# Mutating a nanobody against a Streptomyces GIY-YIG nuclease family protein

Target: MAPWTEWVPLISADPPPSPGVYLARQAAGGPVVYVGVGAGARQGGGLRGRLRRYTSGKALVSGLGEGVFDRALADREWLSERLSEVESGRPMRAVQWGKASLVWADLHVCWALVAGQEEALALEKRVLAVQGIGW

Starting nanobody: QVQLQESGGGLVQAGGSLRLSCAASGSISRIYSAGWYRQAPGKQRELVAHSNKYTPPYYADSVKGRFTISRDNAKNTVYLQMNSLKPEDTAVYYCNAYIRLSNGGSGAYWGQGTQVTVSS

Here is the predicted structure of the unmutated complex.
Amino acid sequence: MAPWTEWVPLISADPPPSPGVYLARQAAGGPVVYVGVGAGARQGGGLRGRLRRYTSGKALVSGLGEGVFDRALADREWLSERLSEVESGRPMRAVQWGKASLVWADLHVCWALVAGQEEALALEKRVLAVQGIGW
Amino acid sequence: QVQLQESGGGLVQAGGSLRLSCAASGSISRIYSAGWYRQAPGKQRELVAHSNKYTPPYYADSVKGRFTISRDNAKNTVYLQMNSLKPEDTAVYYCNAYIRLSNGGSGAYWGQGTQVTVSS
């Protein structure tokens, strides 16, 4: 297992297309709120494919993306900004709402590479066992 | 299309100060968030400072009280004021920003880096 990387903003993350586990924390220095695995073949594969699914703005109803979007929808300031856009005749499309929610959440991620999917799932379970993950 | 260009690096004696600038060029509507990273030879790149509208500014423990991130949105420029510099601050410094384009799209961009060298 490679060591955990330094934290970077989720919206700027560029992990390799390799199997691994990622952590997401609230803001640059906040608590860890999510643990996930990237080991599939989608969008370049591994961690890259998994994180790009979120940063594309399309993952509104699954995993980390749903957690982010639901919370942004509950924030009055964030909604007021979206209403302002509608009132000015410049509404955002759904994908743009997804990306705007990621800016709002300001999640930061780090990851650890592993040899394959089974090792990634095992590491994820170990992290979940010791982390107070609130999402 | 969008480019981030760092400047303001150089050689400085310990205890000195530098101000790094990161100018975004291209068809830019605004900068949503930005950060400064550094990488010394043989080390991992590390987050030094981060700025986002919705969260307080973040600083790595090693630079708190000495470094300040700021932005001039009219100039599409992000700054890192570095005071009380130490030899351990020697690294290539990179800026990163999430930017809204004039056409309504958005994305993340990295600069090419600027060398900071702090001599004892």

The site combines helical residues, including Ile11, Glu81, Lys99, Val103 and Trp104, with loop residues such as Pro9 and Asp106. Numbering is sequential along each chain, not an antibody scheme. All structures and outcomes here are computed, not measured in a laboratory.

## T55R

The binder's Thr55, in CDR2, touches target Ala27 and hydrogen-bonds to Asp106. Would T55R strengthen binding?

Result: Yes, binding is predicted to strengthen, and this mutant becomes the current lead. Arg55 lies against target Gln26, Ala27, Trp104 and Asp106 and hydrogen-bonds to the Trp104 backbone. Its reach and positive charge probably suit this partly acidic patch.

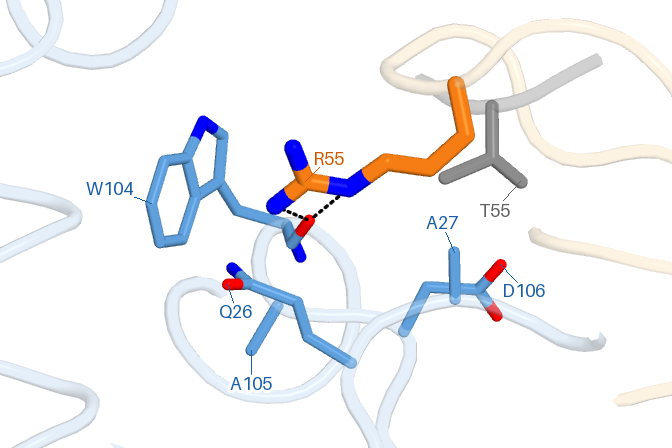
T55R beside target Gln26, Ala27, Trp104 and Asp106, with the old side chain gray, the new one orange and the target blue. Dashes in these pictures mark polar contacts in a single prediction; only those that persist from model to model count as bonds in the text.

## Y32W+H50I

The binder's Tyr32, in CDR1, touches target Val103, while its His50, in CDR2, contacts Ala28 and His108 and hydrogen-bonds to Asp106. With Y32W+H50I, would binding suffer?

Result: Yes, it is predicted to suffer greatly. Trp32 adds contacts with target Met92 and Ala100, but Ile50 only grazes the surface, and neither it nor binder Asn52 bonds to Asp106. Those lost bonds may be responsible, though neither mutation is tested alone.

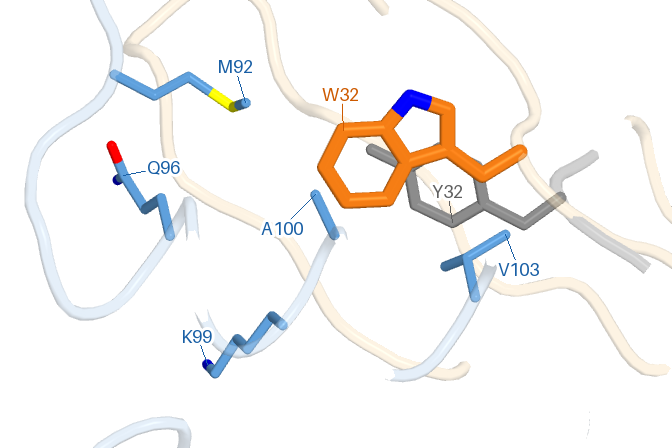
Y32W near target Met92, Ala100 and Val103.

## A108S

The binder's Ala108, in CDR3, rests against target Ser12. Does A108S help or hurt?

Result: Neither, by prediction, so the current lead stays. Ser108 only brushes target Ile11 and Ser12, suggesting that either small side chain fits.

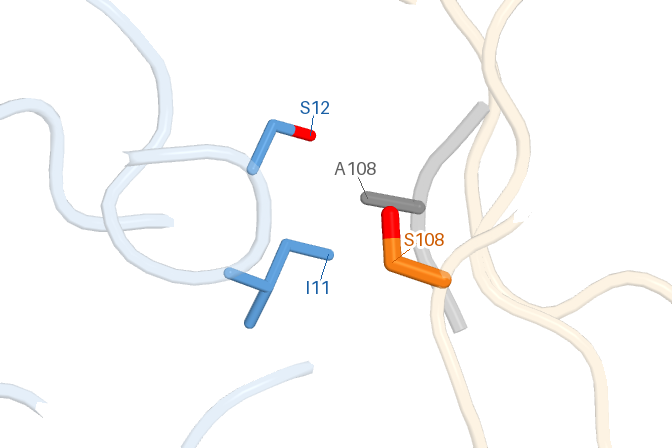
A108S beside target Ile11 and Ser12.

## N103D

The binder's Asn103, in CDR3, has no stable target contact. Would N103D hurt binding?

Result: No real effect is expected. Asp103 also makes no lasting contact, so its charge apparently finds no partner.

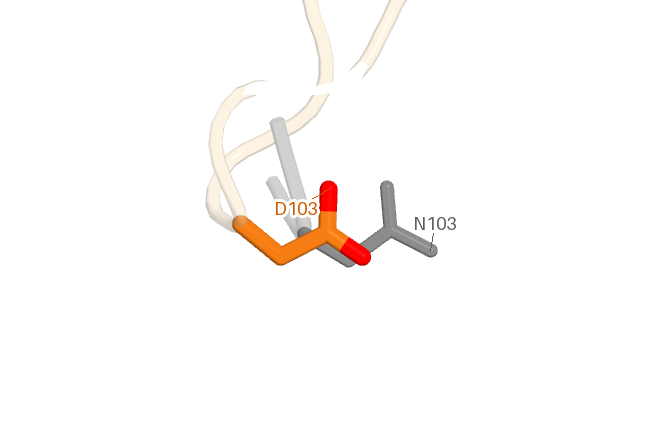
N103D, with no target residue close enough to draw.

## R55S

The binder's Arg55 spans target Gln26, Ala27, Trp104 and Asp106. Does the R55S mutant bind less or more avidly than the current lead?

Result: Less avidly, as modelled. Ser55 hydrogen-bonds to target Asp106 but loses the broad packing and the bond to the Trp104 backbone. Like threonine, serine seems too short to cover the patch.

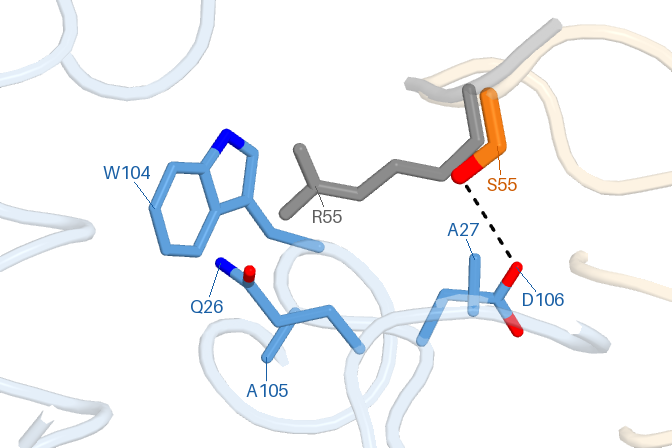
R55S near target Gln26, Ala27, Trp104 and Asp106.

## Y58F

The binder's Tyr58, in CDR2, lies against target Ala28 and Gly29. Where does Y58F stand relative to the current lead?

Result: Level with it in predicted binding. Phe58 keeps both contacts, so the hydroxyl appears dispensable.

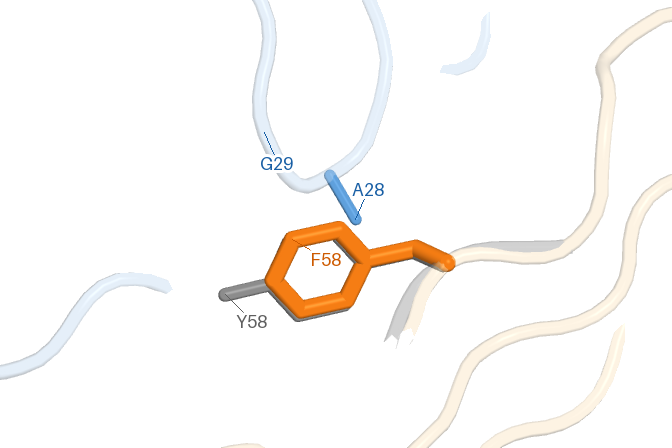
Y58F beside target Ala28 and Gly29.

## G105D+A108S

In CDR3, the binder's Gly105 has no stable target contact, and its Ala108 touches target Ser12. Would G105D+A108S strengthen binding?

Result: Yes, stronger binding is predicted, and both mutations enter the current lead. Asp105 forms a salt bridge with target Lys99, while Ser108 again only skims the surface. Since A108S alone made little difference, the new charge pair is the likely source of the gain.

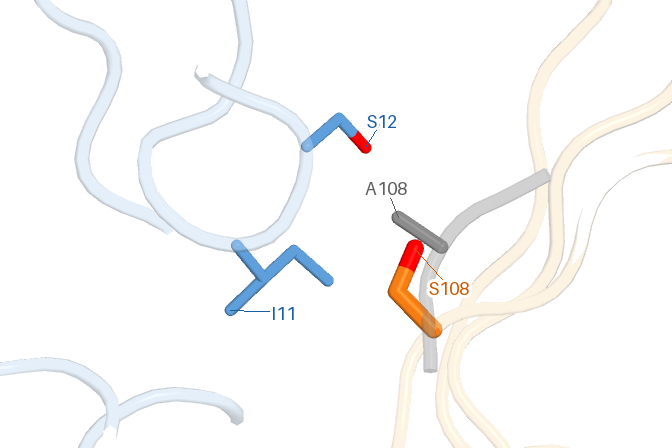
A108S, one mutation of the pair, beside target Ile11 and Ser12.

## Y54K

The binder's Tyr54, in CDR2, touches target Glu77, Val103 and Trp104 and hydrogen-bonds to Glu81. With Y54K, would binding suffer?

Result: Yes, severely, in the prediction. The mutant has no reliably modelled binding arrangement, so its contacts cannot be read. Lysine might seem suited to the nearby glutamates, but it probably cannot replace a broad ring against Val103 and Trp104.

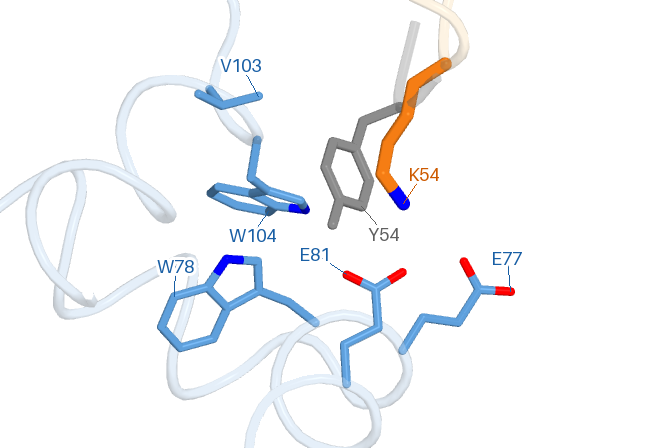
Y54K with target Glu77, Trp78, Glu81, Val103 and Trp104.

## A34S

The binder's Ala34, in CDR1, makes no lasting target contact. Does A34S help or hurt?

Result: Neither, as computed. Ser34 also stays clear of the target. Binder Asn52 loses its hydrogen bond to target Asp106, apparently at little cost.

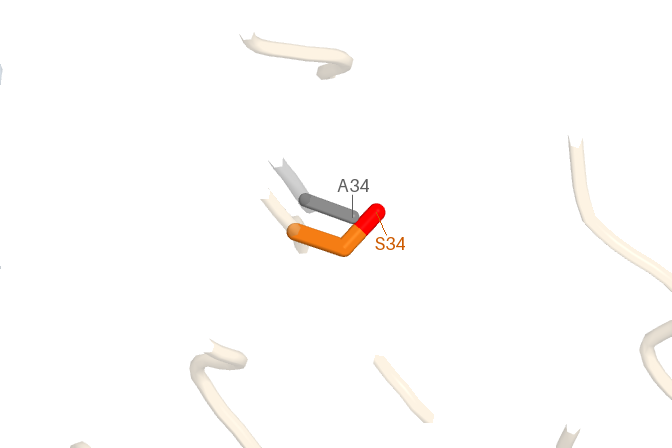
A34S, with no target residue near enough to show.

## Y32H+S33D

In CDR1, the binder's Tyr32 contacts target Val103, and its Ser33 grazes Ile11. Would Y32H+S33D hurt binding?

Result: Yes, it is predicted to hurt. His32 still touches Val103, while Asp33 meets Ile11 and sits near the target's like-charged Asp106. Hydrogen bonds from binder Asn52 to Asp106 and binder Asn96 to Ser12 disappear. Repulsion is plausible, but the two mutations' effects cannot be separated.

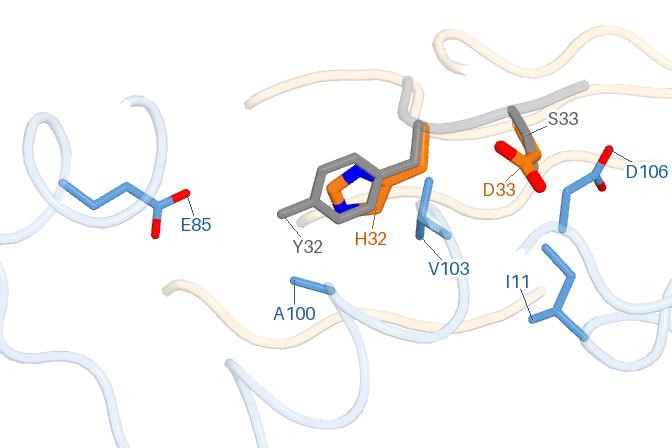
Y32H+S33D near target Ile11, Val103 and Asp106.

## Y32D

The binder's Tyr32 still rests on target Val103. Does the Y32D mutant bind less or more avidly than the current lead?

Result: More avidly, by prediction, and it becomes the current lead. Asp32 keeps the Val103 contact, so a ring appears unnecessary here. Binder Tyr54 regains packing against target Glu81, while binder Arg30 approaches the like-charged target Arg82. These contacts do not clearly explain the gain.

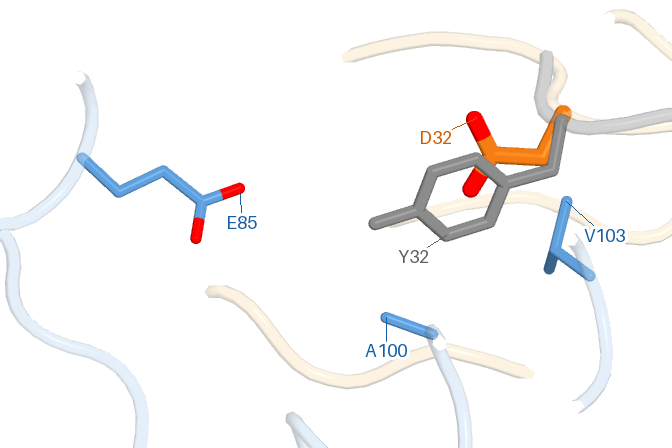
Y32D near target Glu85, Ala100 and Val103.

## R100Q

The binder's Arg100, in CDR3, forms a salt bridge with target Glu85 and touches Met92. Where does R100Q stand against the current lead?

Result: About level in computed binding, so arginine stays. Gln100 loses the bridge and only brushes Met92. The bridge may be worth little, or its loss may be offset by removing a positive charge near target Arg82.

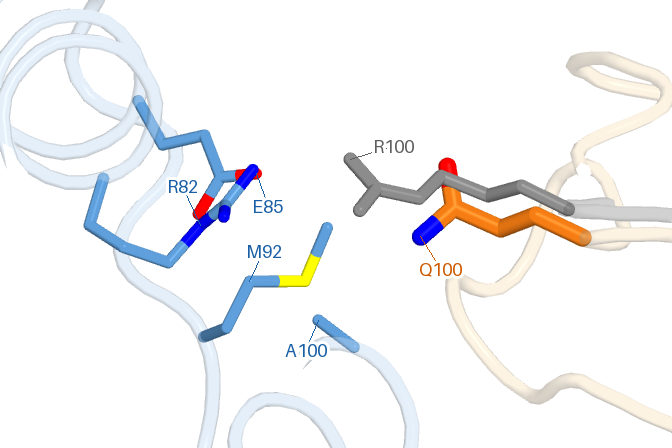
R100Q near target Arg82, Glu85 and Met92.

## S106I

The binder's Ser106, in CDR3, hydrogen-bonds through its backbone to target Lys99. Would S106I strengthen binding?

Result: No, binding is predicted to weaken instead. Ile106 keeps that bond and adds packing against target Lys99 and Ala100, so the contacts do not explain the loss. The loop may prefer a small, neutral residue here.

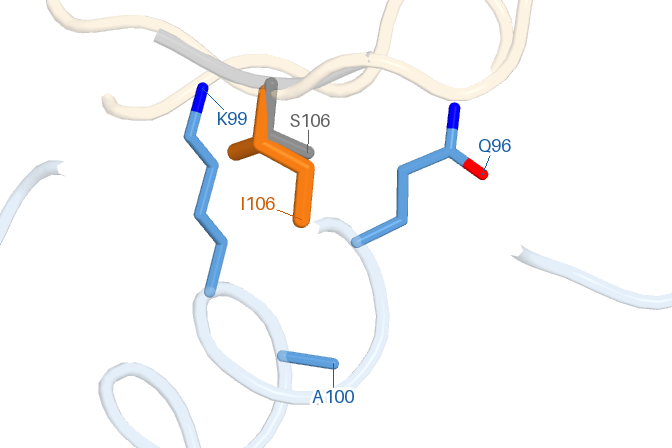
S106I near target Gln96, Lys99 and Ala100.

## K53A

The binder's Lys53, in CDR2, forms a salt bridge with target Glu81. With K53A, would binding suffer?

Result: No, it is expected to hold steady, and the current lead stays. Ala53 has no stable target contact. The lost bridge may add little because water competes for both charges.

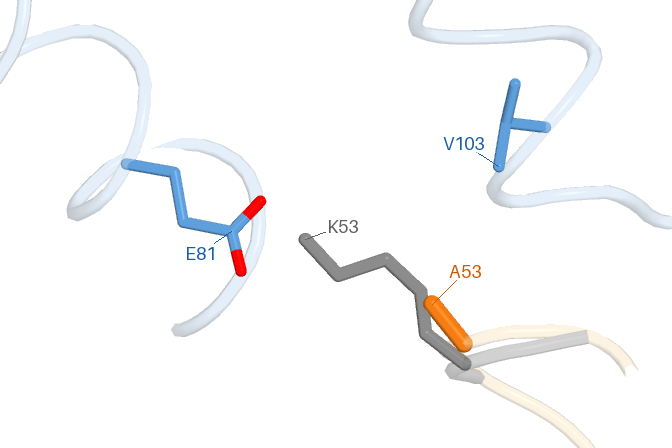
K53A near target Glu81 and Val103.

## Y98T

The binder's Tyr98, in CDR3, touches target Ile11 and Val103. Does Y98T help or hurt?

Result: It hurts predicted binding. Thr98 reaches only Ile11. Binder Leu47 and His50 also lose contact with target Pro9, and binder Ser106 loses its bond to Lys99. The large ring probably spans the two hydrophobic residues and helps seat the nanobody.

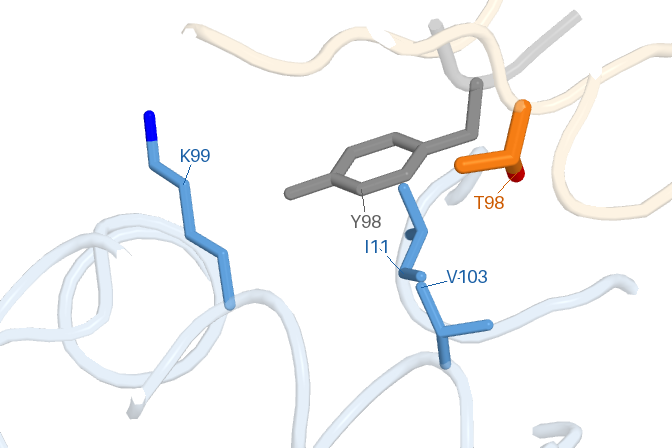
Y98T near target Ile11, Lys99 and Val103.

## S102E+S106D

In CDR3, the binder's Ser102 has no stable target contact, and its Ser106 backbone bonds to target Lys99. Would S102E+S106D hurt binding?

Result: Yes, weaker binding is predicted. Glu102 finds no partner, and the binder's new Asp106 trades the backbone bond for a salt bridge with Lys99. Contacts with target Pro9 and the bridge from binder Arg100 to Glu85 are lost. Extra negative charge near binder Asp105 may disturb the loop, though neither mutation can be singled out.

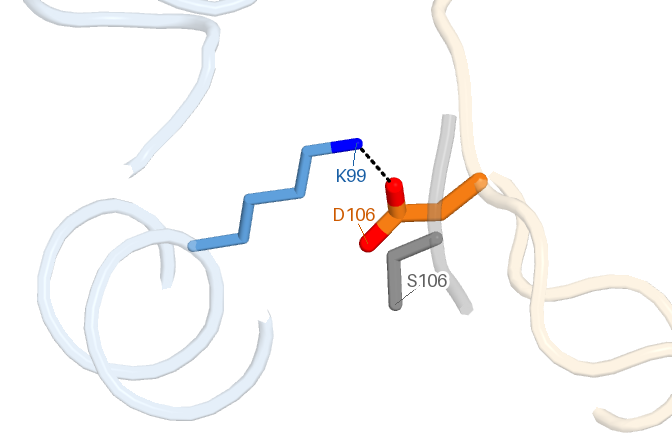
S106D, one mutation of the pair, beside target Lys99.

## What this target wants from a binder

The best design carries Y32D+T55R+G105D+A108S. It is predicted to bind far better than the starting nanobody, with a confidently modelled interface.

Final sequence: QVQLQESGGGLVQAGGSLRLSCAASGSISRIDSAGWYRQAPGKQRELVAHSNKYRPPYYADSVKGRFTISRDNAKNTVYLQMNSLKPEDTAVYYCNAYIRLSNGDSGSYWGQGTQVTVSS

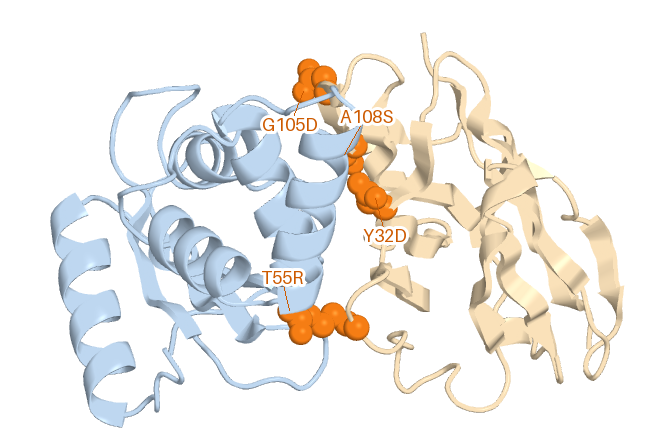
The final complex, with the target pale blue, the binder pale orange and side chains that differ from the start as orange spheres.

The predictions favor aromatic rings at binder positions 54 and 98, covering target Val103 along with Trp104 and Ile11, respectively. They favor a long, positive arginine at 55, reaching target Trp104 and Asp106, and probably an aspartate at 105 to pair with Lys99. Aspartate is also preferred at 32, for unclear reasons, and serine at 106. Binder His50 and Asn52 supply hydrogen bonds to target Asp106, although their individual worth is untested.

Binder positions 34, 53, 58, 100, 103 and 108 tolerate the substitutions tried. The predictions argue against losing the ring at 54 or 98, shortening 55, or putting a bulky hydrophobic residue at 106. More tentatively, since the evidence comes from paired mutations, they disfavor a nonpolar residue at 50, an acid at 33 and further acids around 105. Extra contacts or salt bridges do not by themselves ensure better predicted binding.